# Shaping a nanobody against UDP-glucuronate decarboxylase

The target is UDP-glucuronate decarboxylase: MFHLASPASPIDYLDLPIQTLKVGALGTYNMLGLAKEHGARFLLASTSEVYGDPLVNPQPETYWGNVNPIGPRGVYDEAKRYAEAITMAYHRYHGMDTRIARIFNTYGPRMRAGDGRVVPNFINQALKGEGLTVYGDGLQTRSFCYVSDLVGGLFRLMMSDFSDPVNIGNQEEMTVLEFAEIVVEITGSDSRITFEDLPVDDPKVRRPDISRAKDVLGWEPVVGLDEGLGFTIKYFEGIL

The starting nanobody, numbered sequentially along its chain, is: EVQLVESGGGLVQAGGSLRLSCVASGIDLSAFRRAWYRQPPGNERDWVATIELDYTAEADSVKGRFTVSRDNAKNTLYLQMNSLEPEDTATYYCWDHLFRIWGQGTLVTVSS

Modelled complex:
Amino acid sequence: MFHLASPASPIDYLDLPIQTLKVGALGTYNMLGLAKEHGARFLLASTSEVYGDPLVNPQPETYWGNVNPIGPRGVYDEAKRYAEAITMAYHRYHGMDTRIARIFNTYGPRMRAGDGRVVPNFINQALKGEGLTVYGDGLQTRSFCYVSDLVGGLFRLMMSDFSDPVNIGNQEEMTVLEFAEIVVEITGSDSRITFEDLPVDDPKVRRPDISRAKDVLGWEPVVGLDEGLGFTIKYFEGIL
Amino acid sequence: EVQLVESGGGLVQAGGSLRLSCVASGIDLSAFRRAWYRQPPGNERDWVATIELDYTAEADSVKGRFTVSRDNAKNTLYLQMNSLEPEDTATYYCWDHLFRIWGQGTLVTVSS
Repeated sequence: MFHLASPASPIDYLDLPIQTLKVGALGTYNMLGLAKEHGARFLLASTSEVYGDPLVNPQPETYWGNVNPIGPRGVYDEAKRYAEAITMAYHRYHGMDTRIARIFNTYGPRMRAGDGRVVPNFINQALKGEGLTVYGDGLQTRSFCYVSDLVGGLFRLMMSDFSDPVNIGNQEEMTVLEFAEIVVEITGSDSRITFEDLPVDDPKVRRPDISRAKDVLGWEPVVGLDEGLGFTIKYFEGIL
Repeated sequence: EVQLVESGGGLVQAGGSLRLSCVASGIDLSAFRRAWYRQPPGNERDWVATIELDYTAEADSVKGRFTVSRDNAKNTLYLQMNSLEPEDTATYYCWDHLFRIWGQGTLVTVSS
């Protein structure tokens, strides 16, 4: 659970049981219908993927995104963009009490070892003494938000009356290579850094503008990478 | 409304022990993340220890001497302080990450 990890967790605060753990276009439509029927507040766990391969850094909520609609990731990105569109339609035309969180890269304990994301992958590789797999030249940047900060942001958004999308993430930006080096250092691993070809449609720059979260929610991340990685590494040490 | 109340501070001789308590009201203590901070006289507030789920971390200056724990049945966060030194003299604060709130603090004085 804590993997807040489940963007669907805030939806579980609705008066009705959530029948699916992963929300696609049809899942969002069905959950909106249930929330409307019972007058429940609805929070959409949206994603920074709605921005696609952004041409603007950092990404403000007013940026419309740059998405290849027919690329390998396009169906997923467009499903999330549709979820935002239909959530706003229910708000505007049905008066539904809705919230939209655009969640940027998060990390923390209870991520699965086979998650496929850079943080759990690097940690598991380092703890096993394997090479850390960096895609491309590793100069692409990411920001990483510790999961307890994410929960705080989602909670404040849920308690607010703000219906437009809000970025929830960390503005601190670093290269994937810098991050790999930090993981090797903190784990004390002898692991080497290895390189492989960059996946198709992988965005090179992903960083939230969190001005809206600060102004509307009084929220910003406070857990630094060293502290957050310490807790995350302890978790993975306990399951290996 | 969520409130945090610290207790257990006092005067103790160097080498001694104290256990601080932080009782939370208006929220289930199984809440995700809580911490202890301290403010030495005339100085800034410093991080001491954090508990999150089953995991803990302590500042280097107190590692091995201080232990953070919690009792969910009593809705209470604890800080066990052993081998106290005069440099540990401070007002100790409980902090809740979810609500971003502080307690009012409890004074610990370590005499030589």

All structures and rankings here are computed predictions, not measurements.

## CDR2 and CDR3 against the target's helices

The first variant gives the binder tyrosine in place of Thr50 and asparagine in place of Arg100. Thr50 rests on target Phe231. Arg100 forms a salt bridge with target Asp149, hydrogen-bonds to the backbone of target Glu220, and lies near the like charge of target Arg156.

The variant ranks worse, so the starting design remains the current lead. No reliable pose emerges. Tyrosine may crowd target Phe231, but the two swaps cannot be separated.

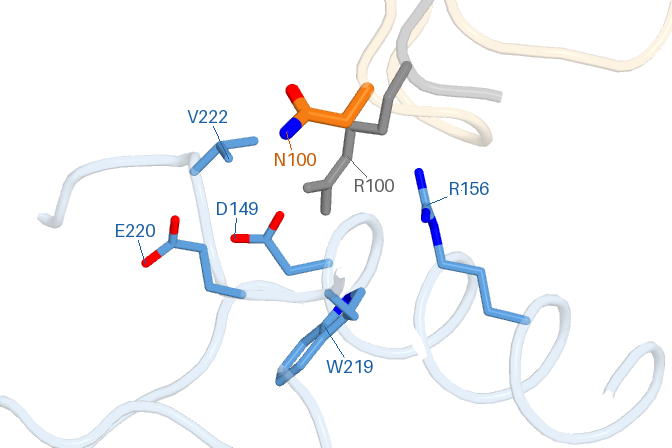
Asparagine in place of Arg100 near target Asp149, Arg156 and Glu220, with the old side chain gray, the new one orange and target residues blue. In every panel, a dashed line is a polar contact in that particular model; some don't hold up in repeat predictions, and the text doesn't count them.

Next come glutamate in place of Tyr55 and valine in place of Ala57, both in CDR2. Tyr55 lies against target Pro109, Phe231, Lys234 and Tyr235, while Ala57 touches target Phe231.

This pair ranks far better and becomes the current lead. Glu55 keeps only target Phe231, and Val57 covers target Gly230 and Phe231. Binder Trp47 and Glu52 gain hydrogen bonds to target Glu227 and Ser148, respectively. Shedding a bulky ring while adding a small branched side chain may seat the loop better against the helix.

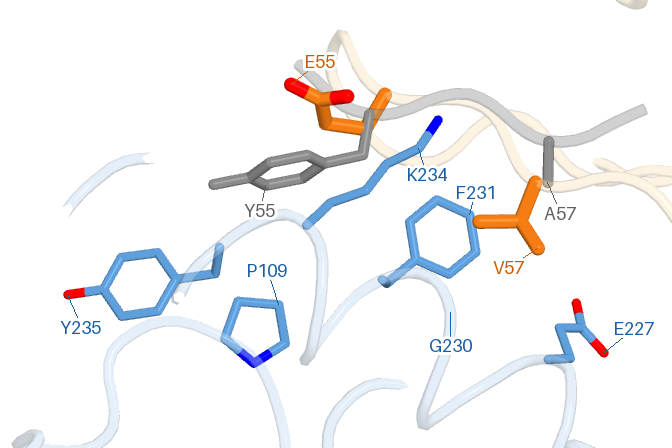
Glutamate in place of Tyr55 and valine in place of Ala57, near target Gly230, Phe231 and Lys234.

## The loops around target Ser148, Asp149 and Phe155

The following variant has leucine in place of Phe32, isoleucine in place of Leu53 and tyrosine in place of Arg100. Phe32, in CDR1, sits against target Ser148 and Val151, and Leu53 grazes target Arg110. Arg100 now meets target Asp149, Arg156, Trp219 and Glu220.

It ranks about the same and is not kept. Leu32 loses steady contact, and Ile53 remains peripheral. Tyr100 hydrogen-bonds to target Asp149 and Trp219, which may offset the lost salt bridge.

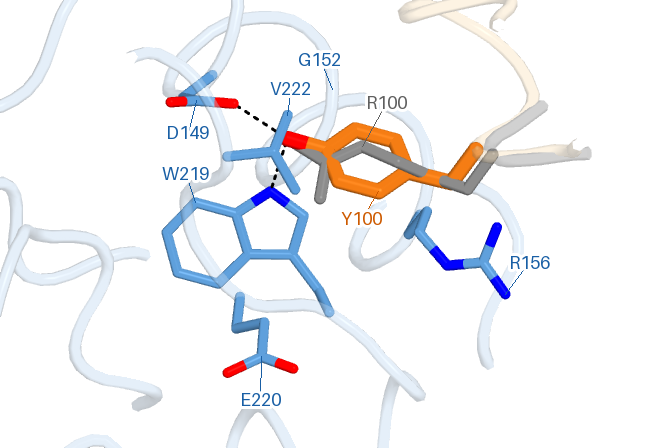
Tyrosine in place of Arg100, near target Asp149, Arg156 and Trp219.

Another combines isoleucine in place of Phe32, glutamine in place of Leu98 and tyrosine in place of Phe99. Phe32 touches target Ser148 and Val151. In CDR3, Leu98 and Phe99 lean on target Phe155, and the backbone of Phe99 hydrogen-bonds to target Arg156.

The ranking hardly moves, and the lead stands. Ile32 and Gln98 make no lasting contact, while Tyr99 only brushes target Arg156. The contacts do not explain why these losses cost so little.

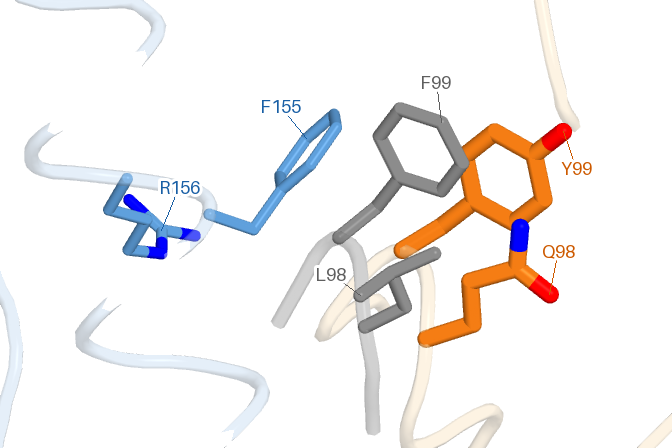
Tyrosine in place of Phe99 and glutamine in place of Leu98, beside target Phe155 and Arg156.

Now consider valine in place of Phe32, with lysine in place of both Arg33 and Arg100. Phe32 and Arg33 both touch target Ser148, and the arginines form salt bridges with target Glu227 and Asp149, respectively.

The combination ranks far worse, with no dependable pose. Lysine preserves the positive charge, so keeping charge is evidently not enough, though the responsible swap is unclear.

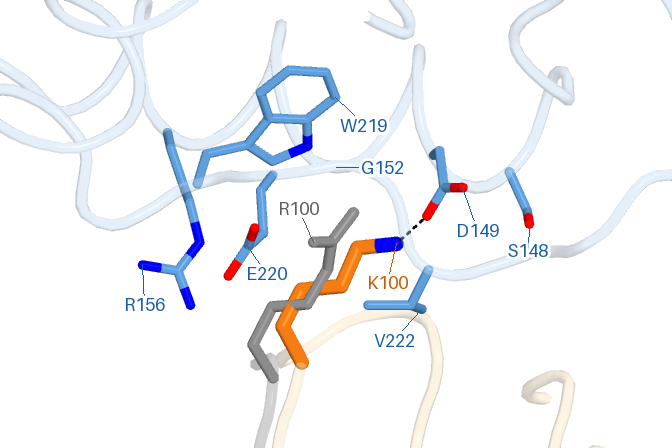
Lysine in place of Arg100, near target Asp149, Arg156 and Glu220.

The next variant puts aspartate in place of Glu52, arginine in place of Leu98 and leucine in place of Phe99. Glu52 hydrogen-bonds to target Tyr146 and Ser148, while the other two cover target Phe155.

It ranks far worse than the current lead. Asp52 retains only its contact with target Phe231, and neither CDR3 replacement holds target Phe155. Aspartate may be too short for the hydrogen bonds, and Arg98 may be repelled by target Arg156.

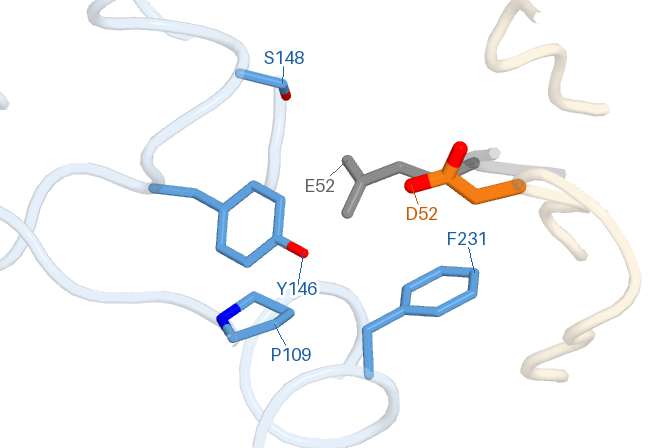
Aspartate in place of Glu52, near target Tyr146, Ser148 and Phe231.

Glutamine in place of Leu98 and glycine in place of Phe99 change just the two residues covering target Phe155.

The result ranks worse. Neither new residue keeps a steady contact. Because Gln98 is tolerated alongside Ile32 and Tyr99, glycine is the likelier cause: it removes the ring and may loosen the loop.

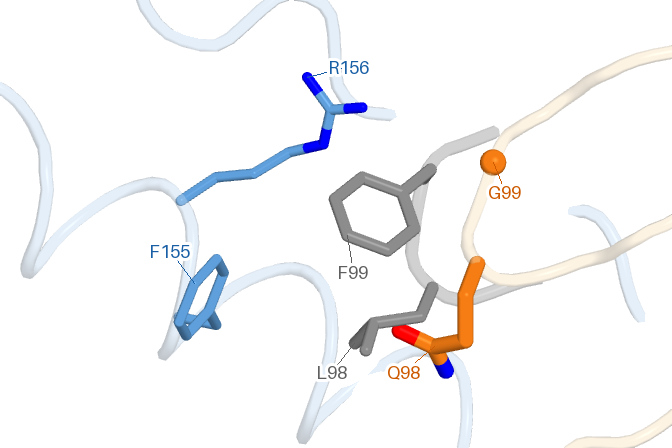
Glycine in place of Phe99 and glutamine in place of Leu98, beside target Phe155 and Arg156.

## Polar contacts at target Glu227 and Tyr146

Glutamine in place of Phe32 is paired with asparagine in place of Thr50. Phe32 meets target Ser148 and Val151, while Thr50 hydrogen-bonds to target Glu227 and touches target Phe231.

This variant ranks far worse and cannot be placed confidently on the target. Threonine offers both a hydroxyl and a methyl in little space, a combination that asparagine and tyrosine lack. That may matter here, although neither replacement is tested alone.

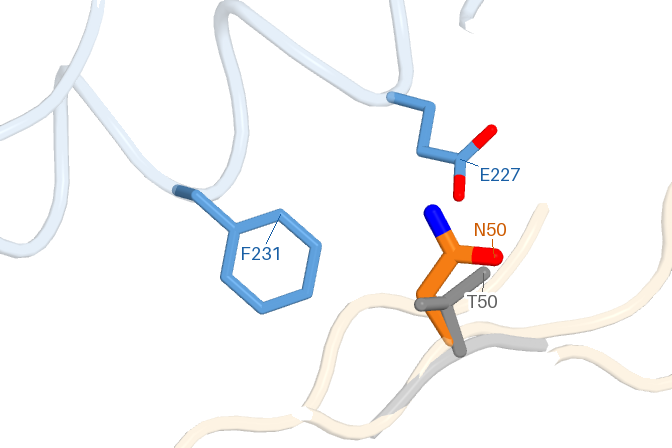
Asparagine in place of Thr50, laid onto the earlier design's pose, near target Glu227 and Phe231.

Leucine in place of Arg33 and serine in place of Arg100 replace the salt-bridge partners of target Glu227 and Asp149.

The variant ranks roughly level with the current lead, which is retained. Leu33 has no stable contact, but Ser100 engages target Arg156, and binder Tyr37 gains a hydrogen bond to target Glu227. These contacts may compensate, and neither salt bridge appears indispensable.

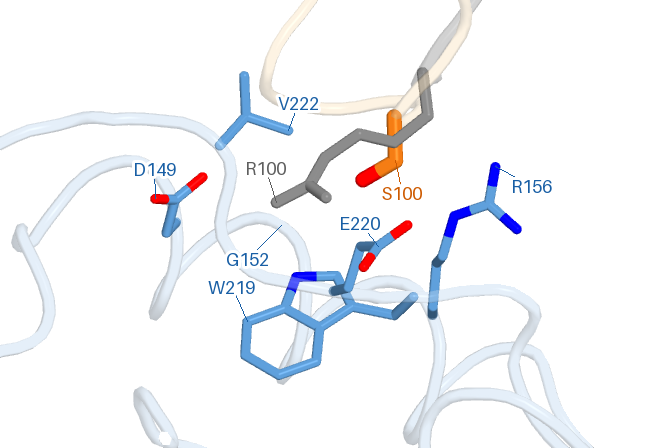
Serine in place of Arg100, near target Asp149 and Arg156.

Next are leucine in place of Glu52, the hydrogen-bond partner of target Tyr146 and Ser148, and aspartate in place of Phe99, which rests on target Phe155.

Together they rank far worse, leaving no trustworthy pose. Either mismatch could contribute: leucine's side chain cannot form hydrogen bonds, and aspartate brings charge to an aromatic patch.

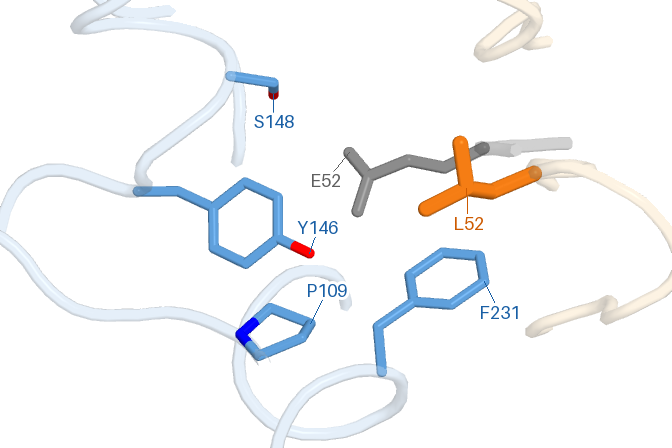
Leucine in place of Glu52, near target Tyr146, Ser148 and Phe231.

## Where CDR1 and CDR3 meet target Ser148

This variant carries threonine in place of Arg33 and phenylalanine in place of His97. Arg33 contacts target Ser148, Val223 and Glu227. His97 hydrogen-bonds to target Asp149 and the backbone of target Ser148.

It ranks worse. Thr33 only skims target Ser148, and Phe97 lies against target Ser148 and Val223 without hydrogen bonds. Since Arg33 can be lost in another combination without penalty, the nonpolar ring at 97 is a plausible cause.

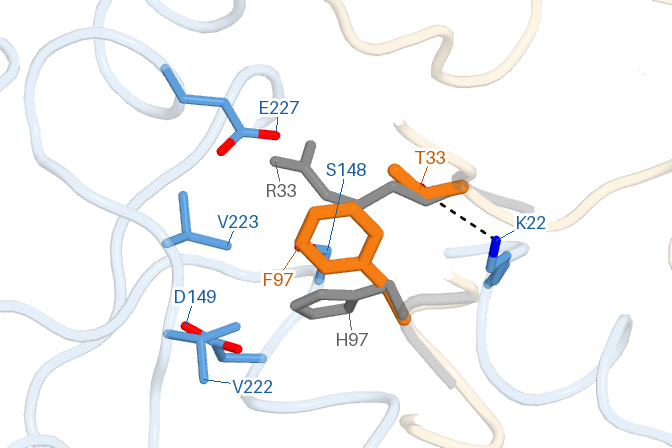
Phenylalanine in place of His97 and threonine in place of Arg33, with the old binder laid onto the new pose, near target Ser148, Asp149 and Glu227.

Another has glutamine in place of Phe32, leucine in place of His97 and tyrosine in place of Phe99. Phe32 touches target Ser148 and Val151, His97 bonds to target Ser148 and Asp149, and Phe99 meets target Phe155.

Against the current lead, it ranks worse. Gln32 loses steady contact, Tyr99 grazes target Arg156, and Leu97 merely rests on target Ser148. The missing hydrogen bonds again suggest that position 97 needs a polar side chain.

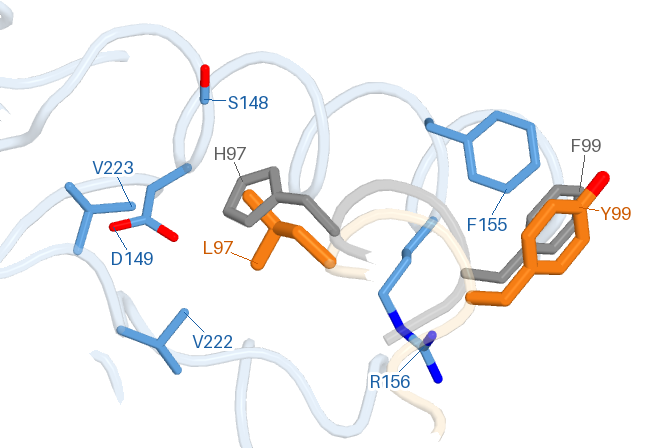
Leucine in place of His97 and tyrosine in place of Phe99, near target Ser148, Asp149 and Phe155.

Now take asparagine in place of Asp28, histidine in place of Arg33 and asparagine in place of His97. Asp28 has no steady target contact, Arg33 pairs with target Glu227, and His97 bonds to target Ser148 and Asp149.

Ranking far better, this variant becomes the current lead. His33 hydrogen-bonds to target Ser148 and Glu227. Asn97 bonds to target Asp149 and to both the backbone and side chain of target Ser148. Binder Trp95 gains contact with target Val222, while Asn28 stays uninvolved. Compact polar side chains seem to suit this patch, though no single swap can claim the gain.

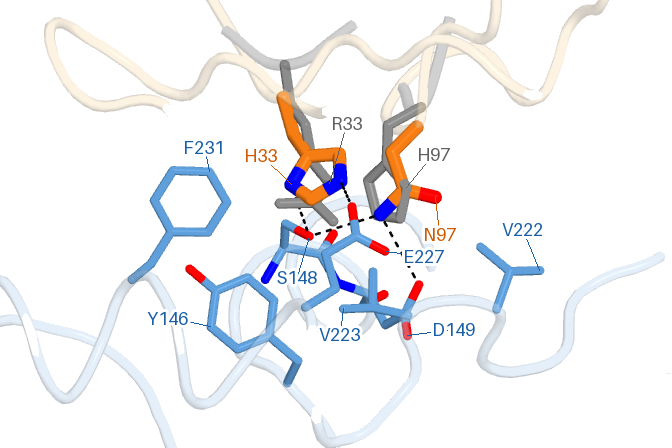
Histidine in place of Arg33 and asparagine in place of His97, near target Ser148, Asp149 and Glu227.

## Packing at target Val151 and Gly230

A further variant has leucine in place of Phe32, phenylalanine in place of Leu53 and alanine in place of Val57. Phe32 touches target Ser148 and Val151, Leu53 has no stable partner, and Val57 covers target Gly230 and Phe231.

It ranks far worse. Neither Leu32 nor Phe53 holds a contact, and Ala57 loses target Gly230. Leu32 is tolerated in an earlier lead, so lost packing at 57 may be responsible, although the other swaps cannot be excluded.

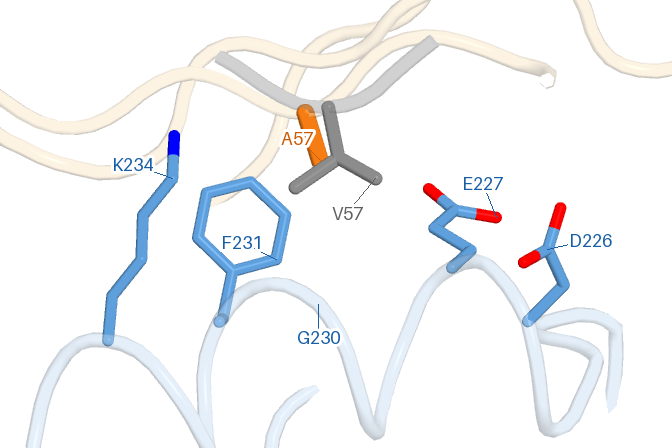
Alanine in place of Val57, near target Gly230 and Phe231.

## The whole interface

The best design ranks far better than the start and has a confidently predicted interface. It carries forward Asn28, His33, Glu55, Val57 and Asn97: EVQLVESGGGLVQAGGSLRLSCVASGINLSAFHRAWYRQPPGNERDWVATIELDETVEADSVKGRFTVSRDNAKNTLYLQMNSLEPEDTATYYCWDNLFRIWGQGTLVTVSS

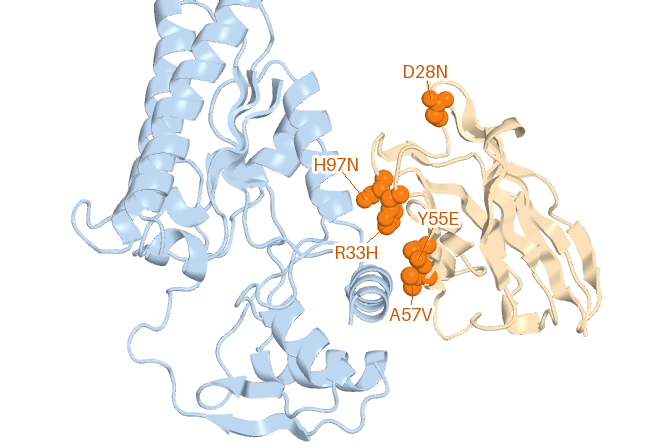
The final complex, with the target pale blue, the binder pale orange and side chains that differ from the start as orange spheres.

The predictions favor compact hydrogen-bonding side chains, binder His33 and Asn97, facing target Ser148, Asp149 and Glu227. They favor small, branched Thr50 and Val57, together with Glu55, against target Phe231, and glutamate's reach at 52 toward target Tyr146. Framework Trp47 adds a hydrogen bond to target Glu227.

Binder Phe32 supplies packing at target Val151, as do Leu98 and Phe99 at target Phe155, while Arg100 pairs with target Asp149; all four tolerate some substitution. The choices to avoid, each judged only alongside other swaps, are nonpolar residues at 97, shorter or nonpolar ones at 52, larger ones at 50, alanine at 57, glutamine at 32 and loss of the aromatic ring at 99.